# Side-chain replacements in a nanobody against an Opitutae protein

The target is an HTH araC/xylS-type domain-containing protein from Opitutae bacterium.

Target sequence: MVGIIGTVRPYGDGELKWERDDEIGRAVSFIRKNFRKELAIADLIKVSRLNHRKLHRGFVELFGVAPMQFITRTRIEAACDDLLTTSKKLSDIAKENGFYDQSSFTQHFRRQMGITPLKYRKQKGFNYLNYFI

Starting nanobody, numbered sequentially along the chain: QVQLQESGGGLVQAGGSLRLSCAASRSTGFLWRWNWYRQPPGMQRELVATINFLGITNYADSVKGRFTISRDRARNTVYLQMNSLKPEDTGVYYCNAENLGAGDSGAQSYWGQGTQVTVSS

This is the structural model for those sequences.
């Protein structure tokens, strides 16, 4: 495994928490708490005490994505949970997960997932057996 | 390629507990998301629990407060602790791991073969 996991310190029991106490760890913690709200790179710079270049490099080195991409992925993952575990309207899911509107949500979701949010909801509940068999 | 193997299923009386395990054949990386699904007899598979790469968990309403998903990254294993089991929890439980953006490769999704859970009244 190419050193992708070097920043995570696993423990032997229970739920693992994020273990970094450094500048990037502060940014990740801030994203975890705030991704559903409006969130700017300036906020991450402030809490991490890194400049834009160091923040960007840190995220790319640790996660393979830029900070804004990390935020978007976090929002998409929360939306996936809502899509599969609730019957909420797509417009409500978009708004509750920090997207400007349903159109923006659908565009970002398609870019990351390769399918629309509606199709994702339907496939996980309807067509998932085709991937097993 | 990642292979997933569930274990820990079996027969248990209502009110009892089981702990399911899902072992991955190799390390899956930081950004992977893990899910437990179940398929009750004669019904479609449904999502039960999820844990994302940040450790944020979510549960189906029918299992909230009774089931707990957790992850041990060192052992490449995800668990589902199932307490206060009911006959309605009967079904085949499947582990699923997703990589939602491994660079330009697109999403990857892997499934286990399933483990039977039977809850008798």
């Amino acid at each position: 495994m190419v050193g992708i996991i070097g920043t995570v310190r696993p423990y032997g029991d229970g739920e693992l928490k994020w273990e970094r106490d450094d500048e990037i760890g502060r940014a990740v913690s801030f994203i975890r708490k705030n991704f559903r709200k409006e969130l700017a790179i300036a906020d991450l710079i402030k809490v991490s005490r890194l400049n834009h270049r160091k923040l960007h490099r840190g995220f790319v080195e640790l996660f393979g994505v830029a900070p804004m991409q990390f935020i978007t992925r976090t929002r998409i993952e929360a939306a996936c949970d809502d899509l599969l575990t609730t019957s909420k309207k797509l417009s409500d899911i978009a708004k509750e997960n920090g997207f400007y509107d349903q159109s923006s949500f659908t565009q970002h979701f398609r870019r990351q997932m390769g399918i629309t949010p509606l199709k994702y909801r339907k496939q996980k509940g309807f067509n998932y057996l085709n991937y097993f068999i | 390629q990642v292979q997933l193997q569930e274990s820990g299923g079996g027969l248990v009386q209502a009110g009892g507990s089981l702990r399911l395990s899902c072992a991955a054949s190799r390390s899956t990386g930081f950004l992977w998301r893990w899910n437990w699904y179940r398929q009750p007899p004669g019904m479609q598979r449904e999502l039960v629990a999820t844990i994302n790469f940040l450790g944020i968990t979510n549960y189906a309403d029918s299992v909230k407060g009774r089931f707990t998903i957790s992850r041990d990254r060192a052992r490449n294993t995800v668990y589902l602790q199932m307490n206060s089991l009911k006959p309605e929890d009967t079904g085949v439980y499947y582990c699923n791991a997703e990589n939602l953006g491994a660079g330009d490769s697109g999403a990857q999704s892997y499934w286990g073969q399933g483990t039977q859970v039977t809850v008798s009244s």

All structures and outcomes here are computed predictions, with no binding measured.

## Step 1: L31G, L54Y and A102G

Carrying L31G, L54Y and A102G, the modelled complex appears less stable than with the starting design. The replacements fall in the binder's CDR1, CDR2 and CDR3 loops, respectively. Neither design docks convincingly, so contacts cannot explain the decline, and the starting design remains the current lead.

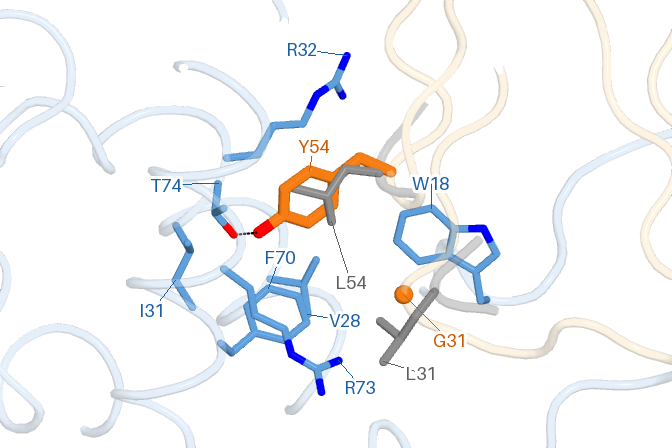
L54Y and L31G near target W18, R32, F70 and R73, with old side chains in gray, new ones in orange and target residues in blue. Only one of the repeated predictions is pictured each time, with dashes for its possible hydrogen bonds; a bond that most other predictions lack is treated as absent in the text.

## Step 2: F30N and L54V

The F30N, L54V form of the binder is predicted to grip the target less tightly than the current lead. CDR1 trades an aromatic ring for a polar amide, and CDR2 gets a shorter hydrophobic side chain. With no reliable placement to interpret, the cause stays open.

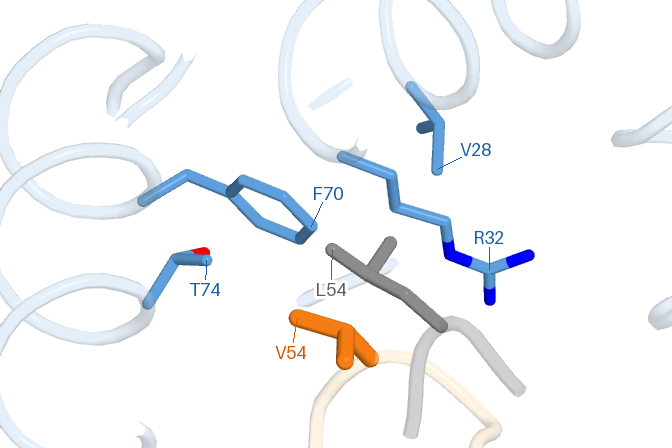
L54V beside target V28, R32, F70 and T74.

## Step 3: G29A, G55L and L100V

The G29A, G55L, L100V variant shows reduced predicted binding and is dropped. Replacing glycines restricts the backbone in CDR1 and CDR2, while valine shortens a CDR3 side chain, but the docking is too uncertain to say whether either matters.

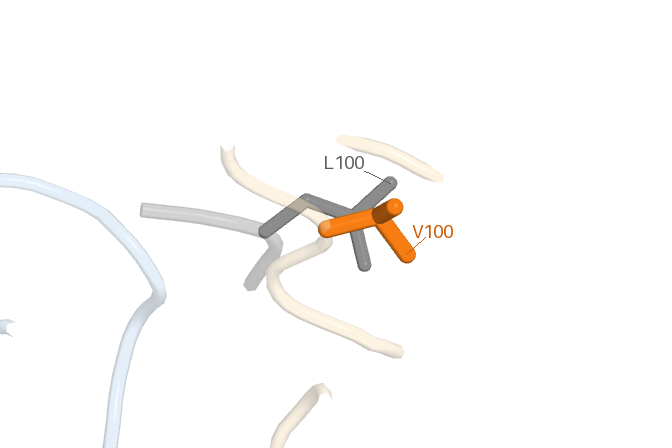
L100V, with the old binder overlaid on the new pose and no target residue near enough to draw.

## Step 4: N58W

Here's the takeaway for N58W: predicted binding deteriorates. A bulky indole replaces a small amide in CDR2, and the binder still finds no definite site, leaving no contacts to compare. The starting design stays.

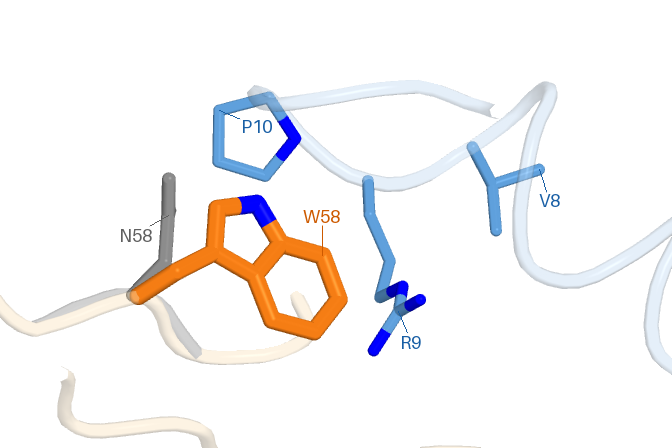
N58W near target V8, R9 and P10, with the old binder overlaid on the new pose.

## Step 5: A107L

Binding is modelled for A107L, which helps greatly and becomes the current lead. The binder now has a well-defined position. In CDR3, L107 rests against target Y120, and its backbone hydrogen-bonds to the backbone of target M113.

Alanine has the same backbone groups, so the likely difference is leucine's reach. Covering the tyrosine ring may hold the loop where that hydrogen bond can form.

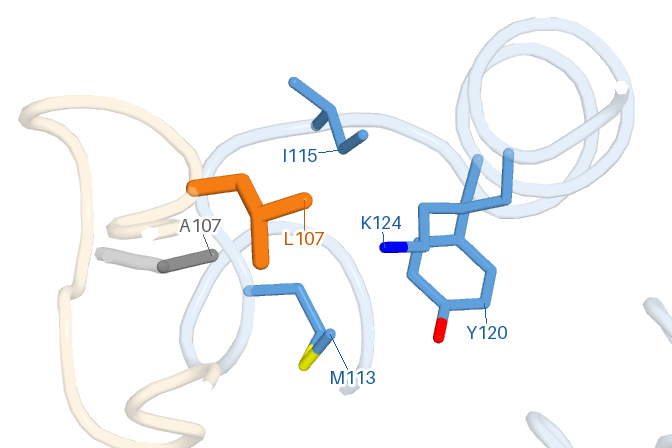
A107L among target M113, I115, Y120 and K124, with the old binder overlaid on the new pose.

## Step 6: L31T and F53S

As far as predicted binding goes, L31T with F53S is highly detrimental. In the current lead, L31 of CDR1 lies against target V65, F70 and R73, while F53 of CDR2 covers target F70, R73, T74 and E77.

The variant no longer docks reliably and is discarded. Small hydroxyl-bearing side chains probably cannot cover this partly hydrophobic patch, although their separate effects are unknown.

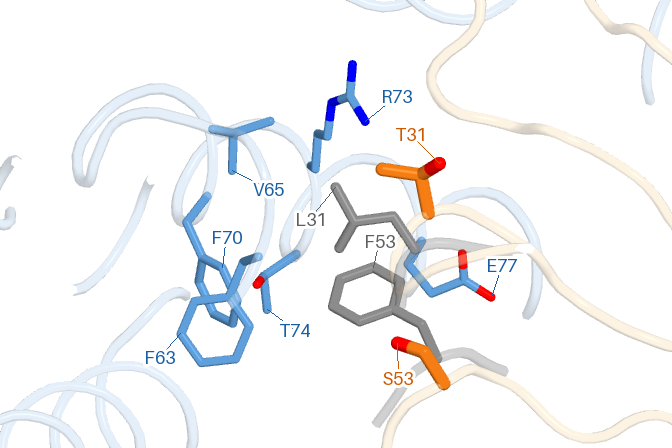
L31T and F53S near target V65, F70, R73 and E77, with the variant overlaid on the earlier pose.

## Step 7: N58R, D104G and S109D

Carrying N58R, D104G and S109D, the modelled complex appears more stable, and all three enter the current lead. In CDR2, N58 hydrogen-bonds to target D81. The longer R58 lies along target D81 and T85, forms a salt bridge with D82 and hydrogen-bonds to T85.

In CDR3, S109 has no consistent partner, whereas D109 pairs with target K124. Binder position 104 only grazes the target, at R111 before and G114 after. As the pose shifts, binder F53 gains a backbone hydrogen bond to target E77, and binder R45 leaves target F126. The new charge pairs plausibly explain the gain, but no replacement is isolated.

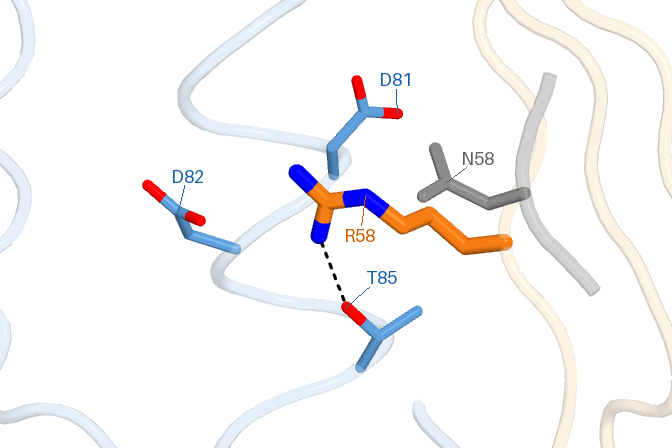
N58R beside target D81, D82 and T85.

## Step 8: R33K and L54Q

The R33K, L54Q form is predicted to grip the target far less tightly and is set aside. In CDR1, R33 forms salt bridges with target E77 and D81, hydrogen-bonds to the E77 backbone and leans on C80 and L84. Lysine keeps the salt bridges and rests on E77 but loses the rest, suggesting that charge is only part of arginine's job.

In CDR2, L54 touches target R32, while Q54 meets target F70 and hydrogen-bonds to T74. The binder also shifts, losing contacts made by its F30, Y37 and N52. Either replacement could be responsible.

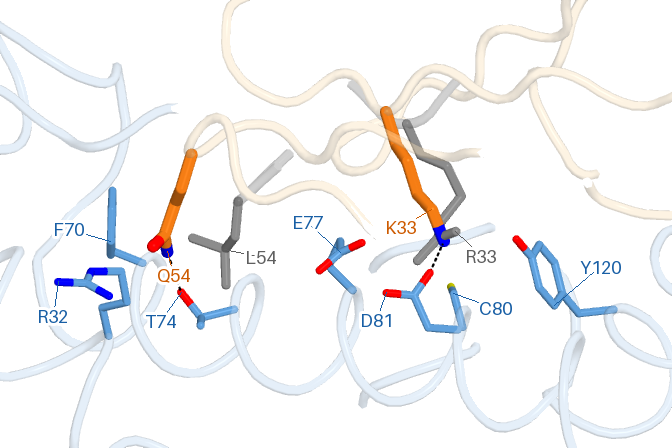
R33K and L54Q with target R32, F70, T74, E77 and D81.

## Step 9: F53N, R58Y and L100E

The F53N, R58Y, L100E variant shows sharply reduced predicted binding. N53 hydrogen-bonds to target E77 but gives up the ring's contacts with F70, R73 and T74. Y58 touches target I4, D81 and T85 and hydrogen-bonds to D81, without the D82 salt bridge. In CDR3, E100 exchanges leucine's contact with target M113 for a salt bridge to R73.

The pose moves, and the new polar contacts apparently fail to repay what is lost. The current lead stands.

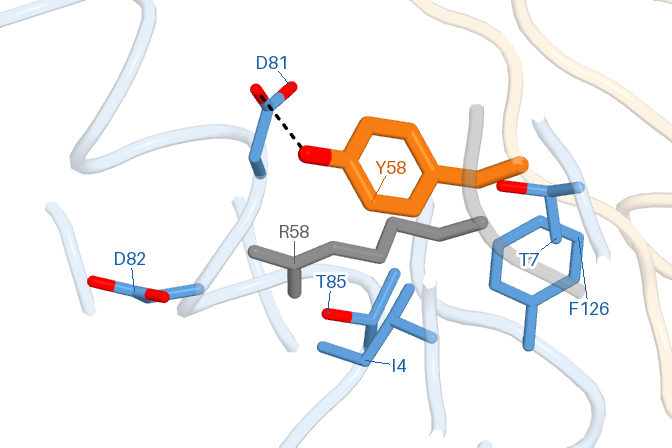
R58Y among target I4, D81, D82 and T85.

## Step 10: G29S and D109S

Here's the takeaway for G29S with D109S: predicted binding deteriorates badly. Binder G29 has no lasting contact, whereas D109 pairs with target K124, and the variant has no dependable placement. Losing that salt bridge is a tempting explanation, but the step 5 design docks with S109, so G29S or the surrounding sequence may also matter.

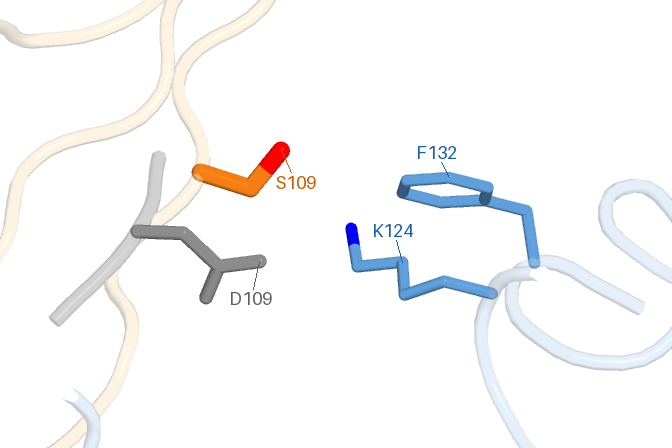
D109S near target K124 and F132.

## Step 11: F53L

Binding is modelled for F53L, which hurts it, so phenylalanine stays. Leucine preserves the backbone hydrogen bond to target E77 but loses the ring's packing across F70, R73, T74 and E77.

The shifted binder gains contacts through its W32 and A60, yet the salt bridges from R33 to target E77 and from R58 to target D82 break. This single replacement suggests that hydrophobicity is not enough here, and that a broad, flat ring fits the helix surface better.

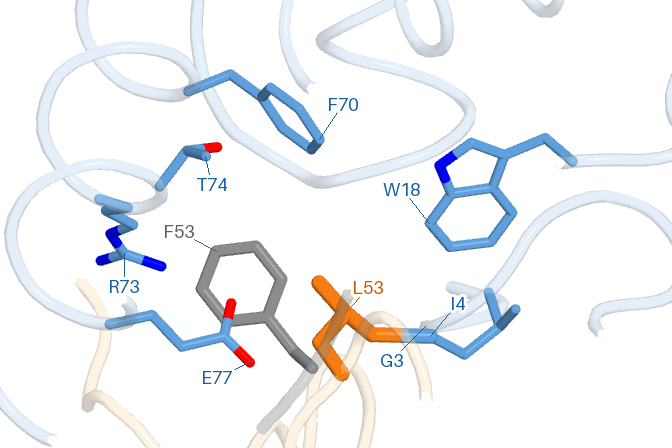
F53L facing target F70, R73, T74 and E77.

## Step 12: R33N

As far as predicted binding goes, R33N is severely detrimental. Asparagine merely rests against target E77, without the salt bridges to E77 and D81, the backbone hydrogen bond or the reach to C80 and L84. Binder R58 picks up a salt bridge to target D81, and binder N52 switches from D81 to E77, evidently without compensating. Arginine is retained, and its length and charge probably both count.

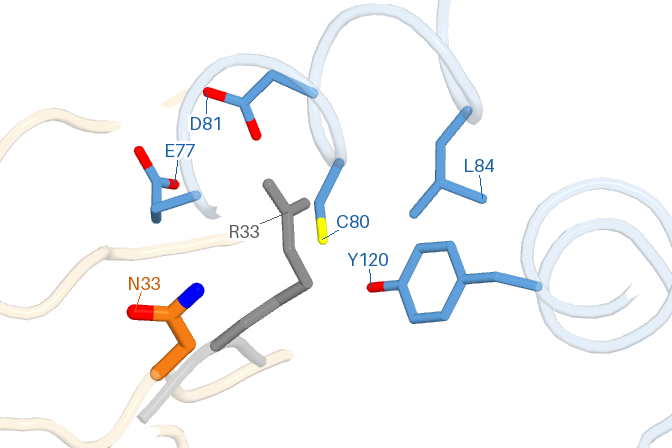
R33N beside target E77, C80, D81 and L84.

## Step 13: G29K and A102P

Carrying G29K and A102P, the modelled complex appears more stable, and this design becomes the current lead. Neither K29 in CDR1 nor P102 in CDR3 keeps a target contact, and the outgoing A102 only brushes target R73 and Q112.

The pose adjusts, bringing binder L31 to target F63, binder A60 to target F126 and binder L100 to target R73, while binder N52 and F53 lose some contact with target E77. Proline may stiffen the loop favorably, but direct contacts do not explain the gain.

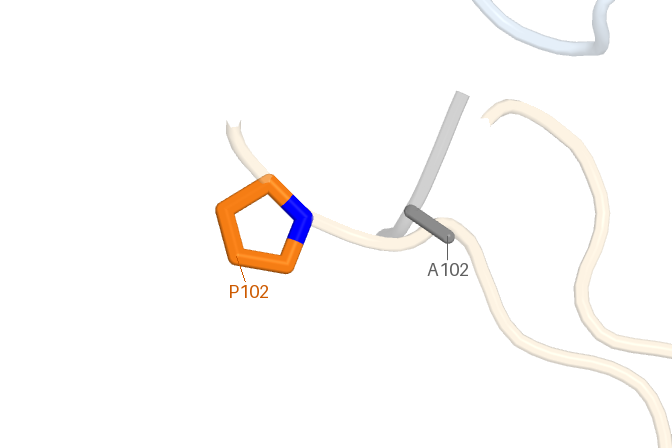
A102P, with the old binder overlaid on the new pose and no target residue within drawing range.

## Step 14: T50I and I56L

The T50I, I56L form is predicted to grip the target much less tightly and is rejected. In CDR2, T50 sits against target L84 and I56 skims target D81, but neither new side chain holds a contact. The binder shifts, its F30 and W32 finding new partners while L31 leaves target F63 and V65 and R33 leaves target L84. Modest changes in shape may thus unseat a neighboring loop.

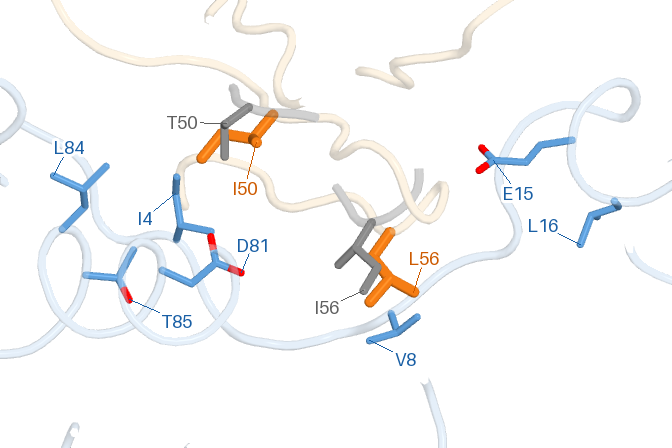
I56L and T50I with target I4, D81, L84 and T85.

## Step 15: N99L and D109S

The N99L, D109S variant shows greatly reduced predicted binding and cannot be placed with confidence. Within CDR3, N99 has no regular partner on the target, while D109 supplies the salt bridge to target K124. Suspicion again falls on losing that charge, though N99L could disturb the loop's shape.

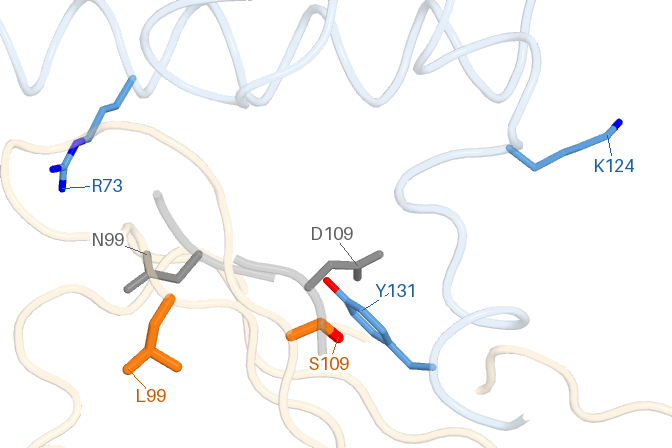
D109S and N99L with target R73, K124 and Y131.

## Step 16: R58N and D109S

Here's the takeaway for R58N with D109S: predicted binding falls steeply. Both restore starting residues, and the binder adopts a different pose. N58 only glances off target D81, L84 and T85, with no salt bridge to D82, and S109 lets go of target K124. This supports keeping R58 and D109 together without ranking them.

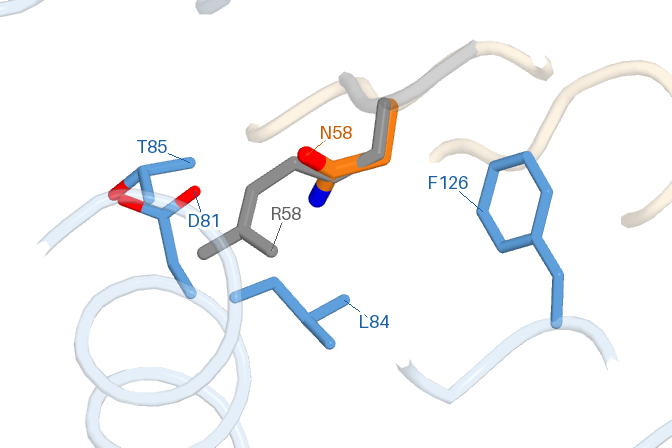
R58N near target D81, L84, T85 and F126, with the old binder overlaid on the new pose.

## Step 17: T50R and I56P

Binding is modelled for T50R with I56P, which hurts it greatly and leaves no trustworthy docking. Arginine may be too large for the spot where T50 meets target L84, and proline may distort CDR2 near target D81. Neither idea can be checked against contacts, and the current lead is unchanged.

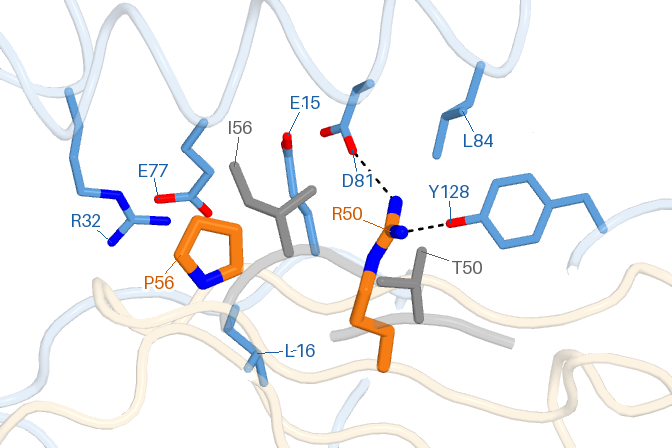
I56P and T50R with target E77, D81, L84 and Y128.

## Step 18: R58N, E98Y and L107A

As far as predicted binding goes, combining R58N, E98Y and L107A is strongly detrimental. In the current lead, E98 of CDR3 lies against target Y120 and K124, hydrogen-bonding to the first and forming a salt bridge with the second. The variant removes that charge, along with the arginine facing target D82 and the leucine covering target M113 and Y120. No settled pose remains, and the blame cannot be divided.

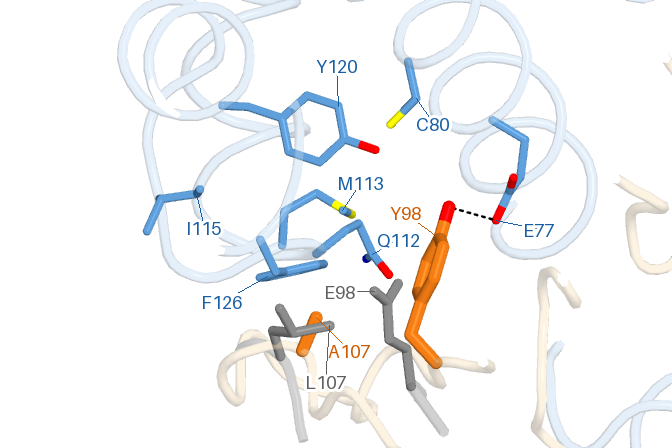
E98Y and L107A among target Q112, M113, I115 and Y120.

## The resulting design

The best design is the one from step 13, predicted to bind far better than the start and with a confidently modelled interface. It carries G29K, N58R, A102P, D104G, A107L and S109D.

Final sequence: QVQLQESGGGLVQAGGSLRLSCAASRSTKFLWRWNWYRQPPGMQRELVATINFLGITRYADSVKGRFTISRDRARNTVYLQMNSLKPEDTGVYYCNAENLGPGGSGLQDYWGQGTQVTVSS

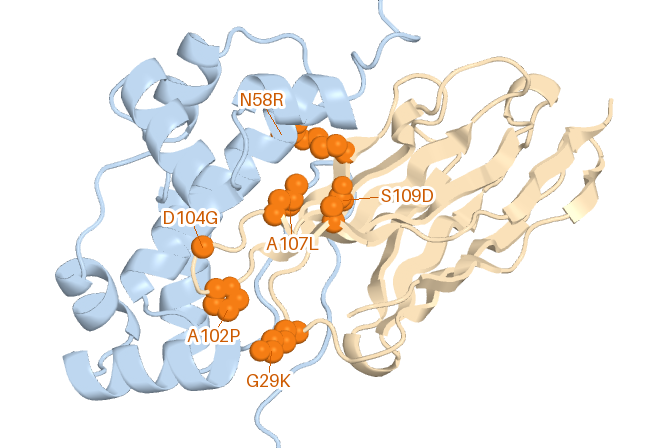
The whole final complex, with the target in pale blue, the binder in pale orange and side chains that differ from the start as orange spheres.

## What this target wants from a binder

The predictions favor three side chains with support from single replacements: leucine at binder position 107 against target M113 and Y120, arginine at 33 bridging target E77 and D81, and phenylalanine at 53 across target F70, R73, T74 and E77.

Combined replacements also point to matching charges, with binder R58 facing target D82, and binder E98 and D109 facing target K124. With the same caution, the predictions favor leucines at binder positions 31 and 100, over the target's F63, V65 and F70 patch and its M113 respectively, and a compact T50 beside target L84.

They disfavor shrinking these anchors, making the hydrophobic ones polar, neutralizing the charged ones or adding bulk at binder position 50. New hydrogen bonds or salt bridges are not expected to rescue a design that gives up its established packing.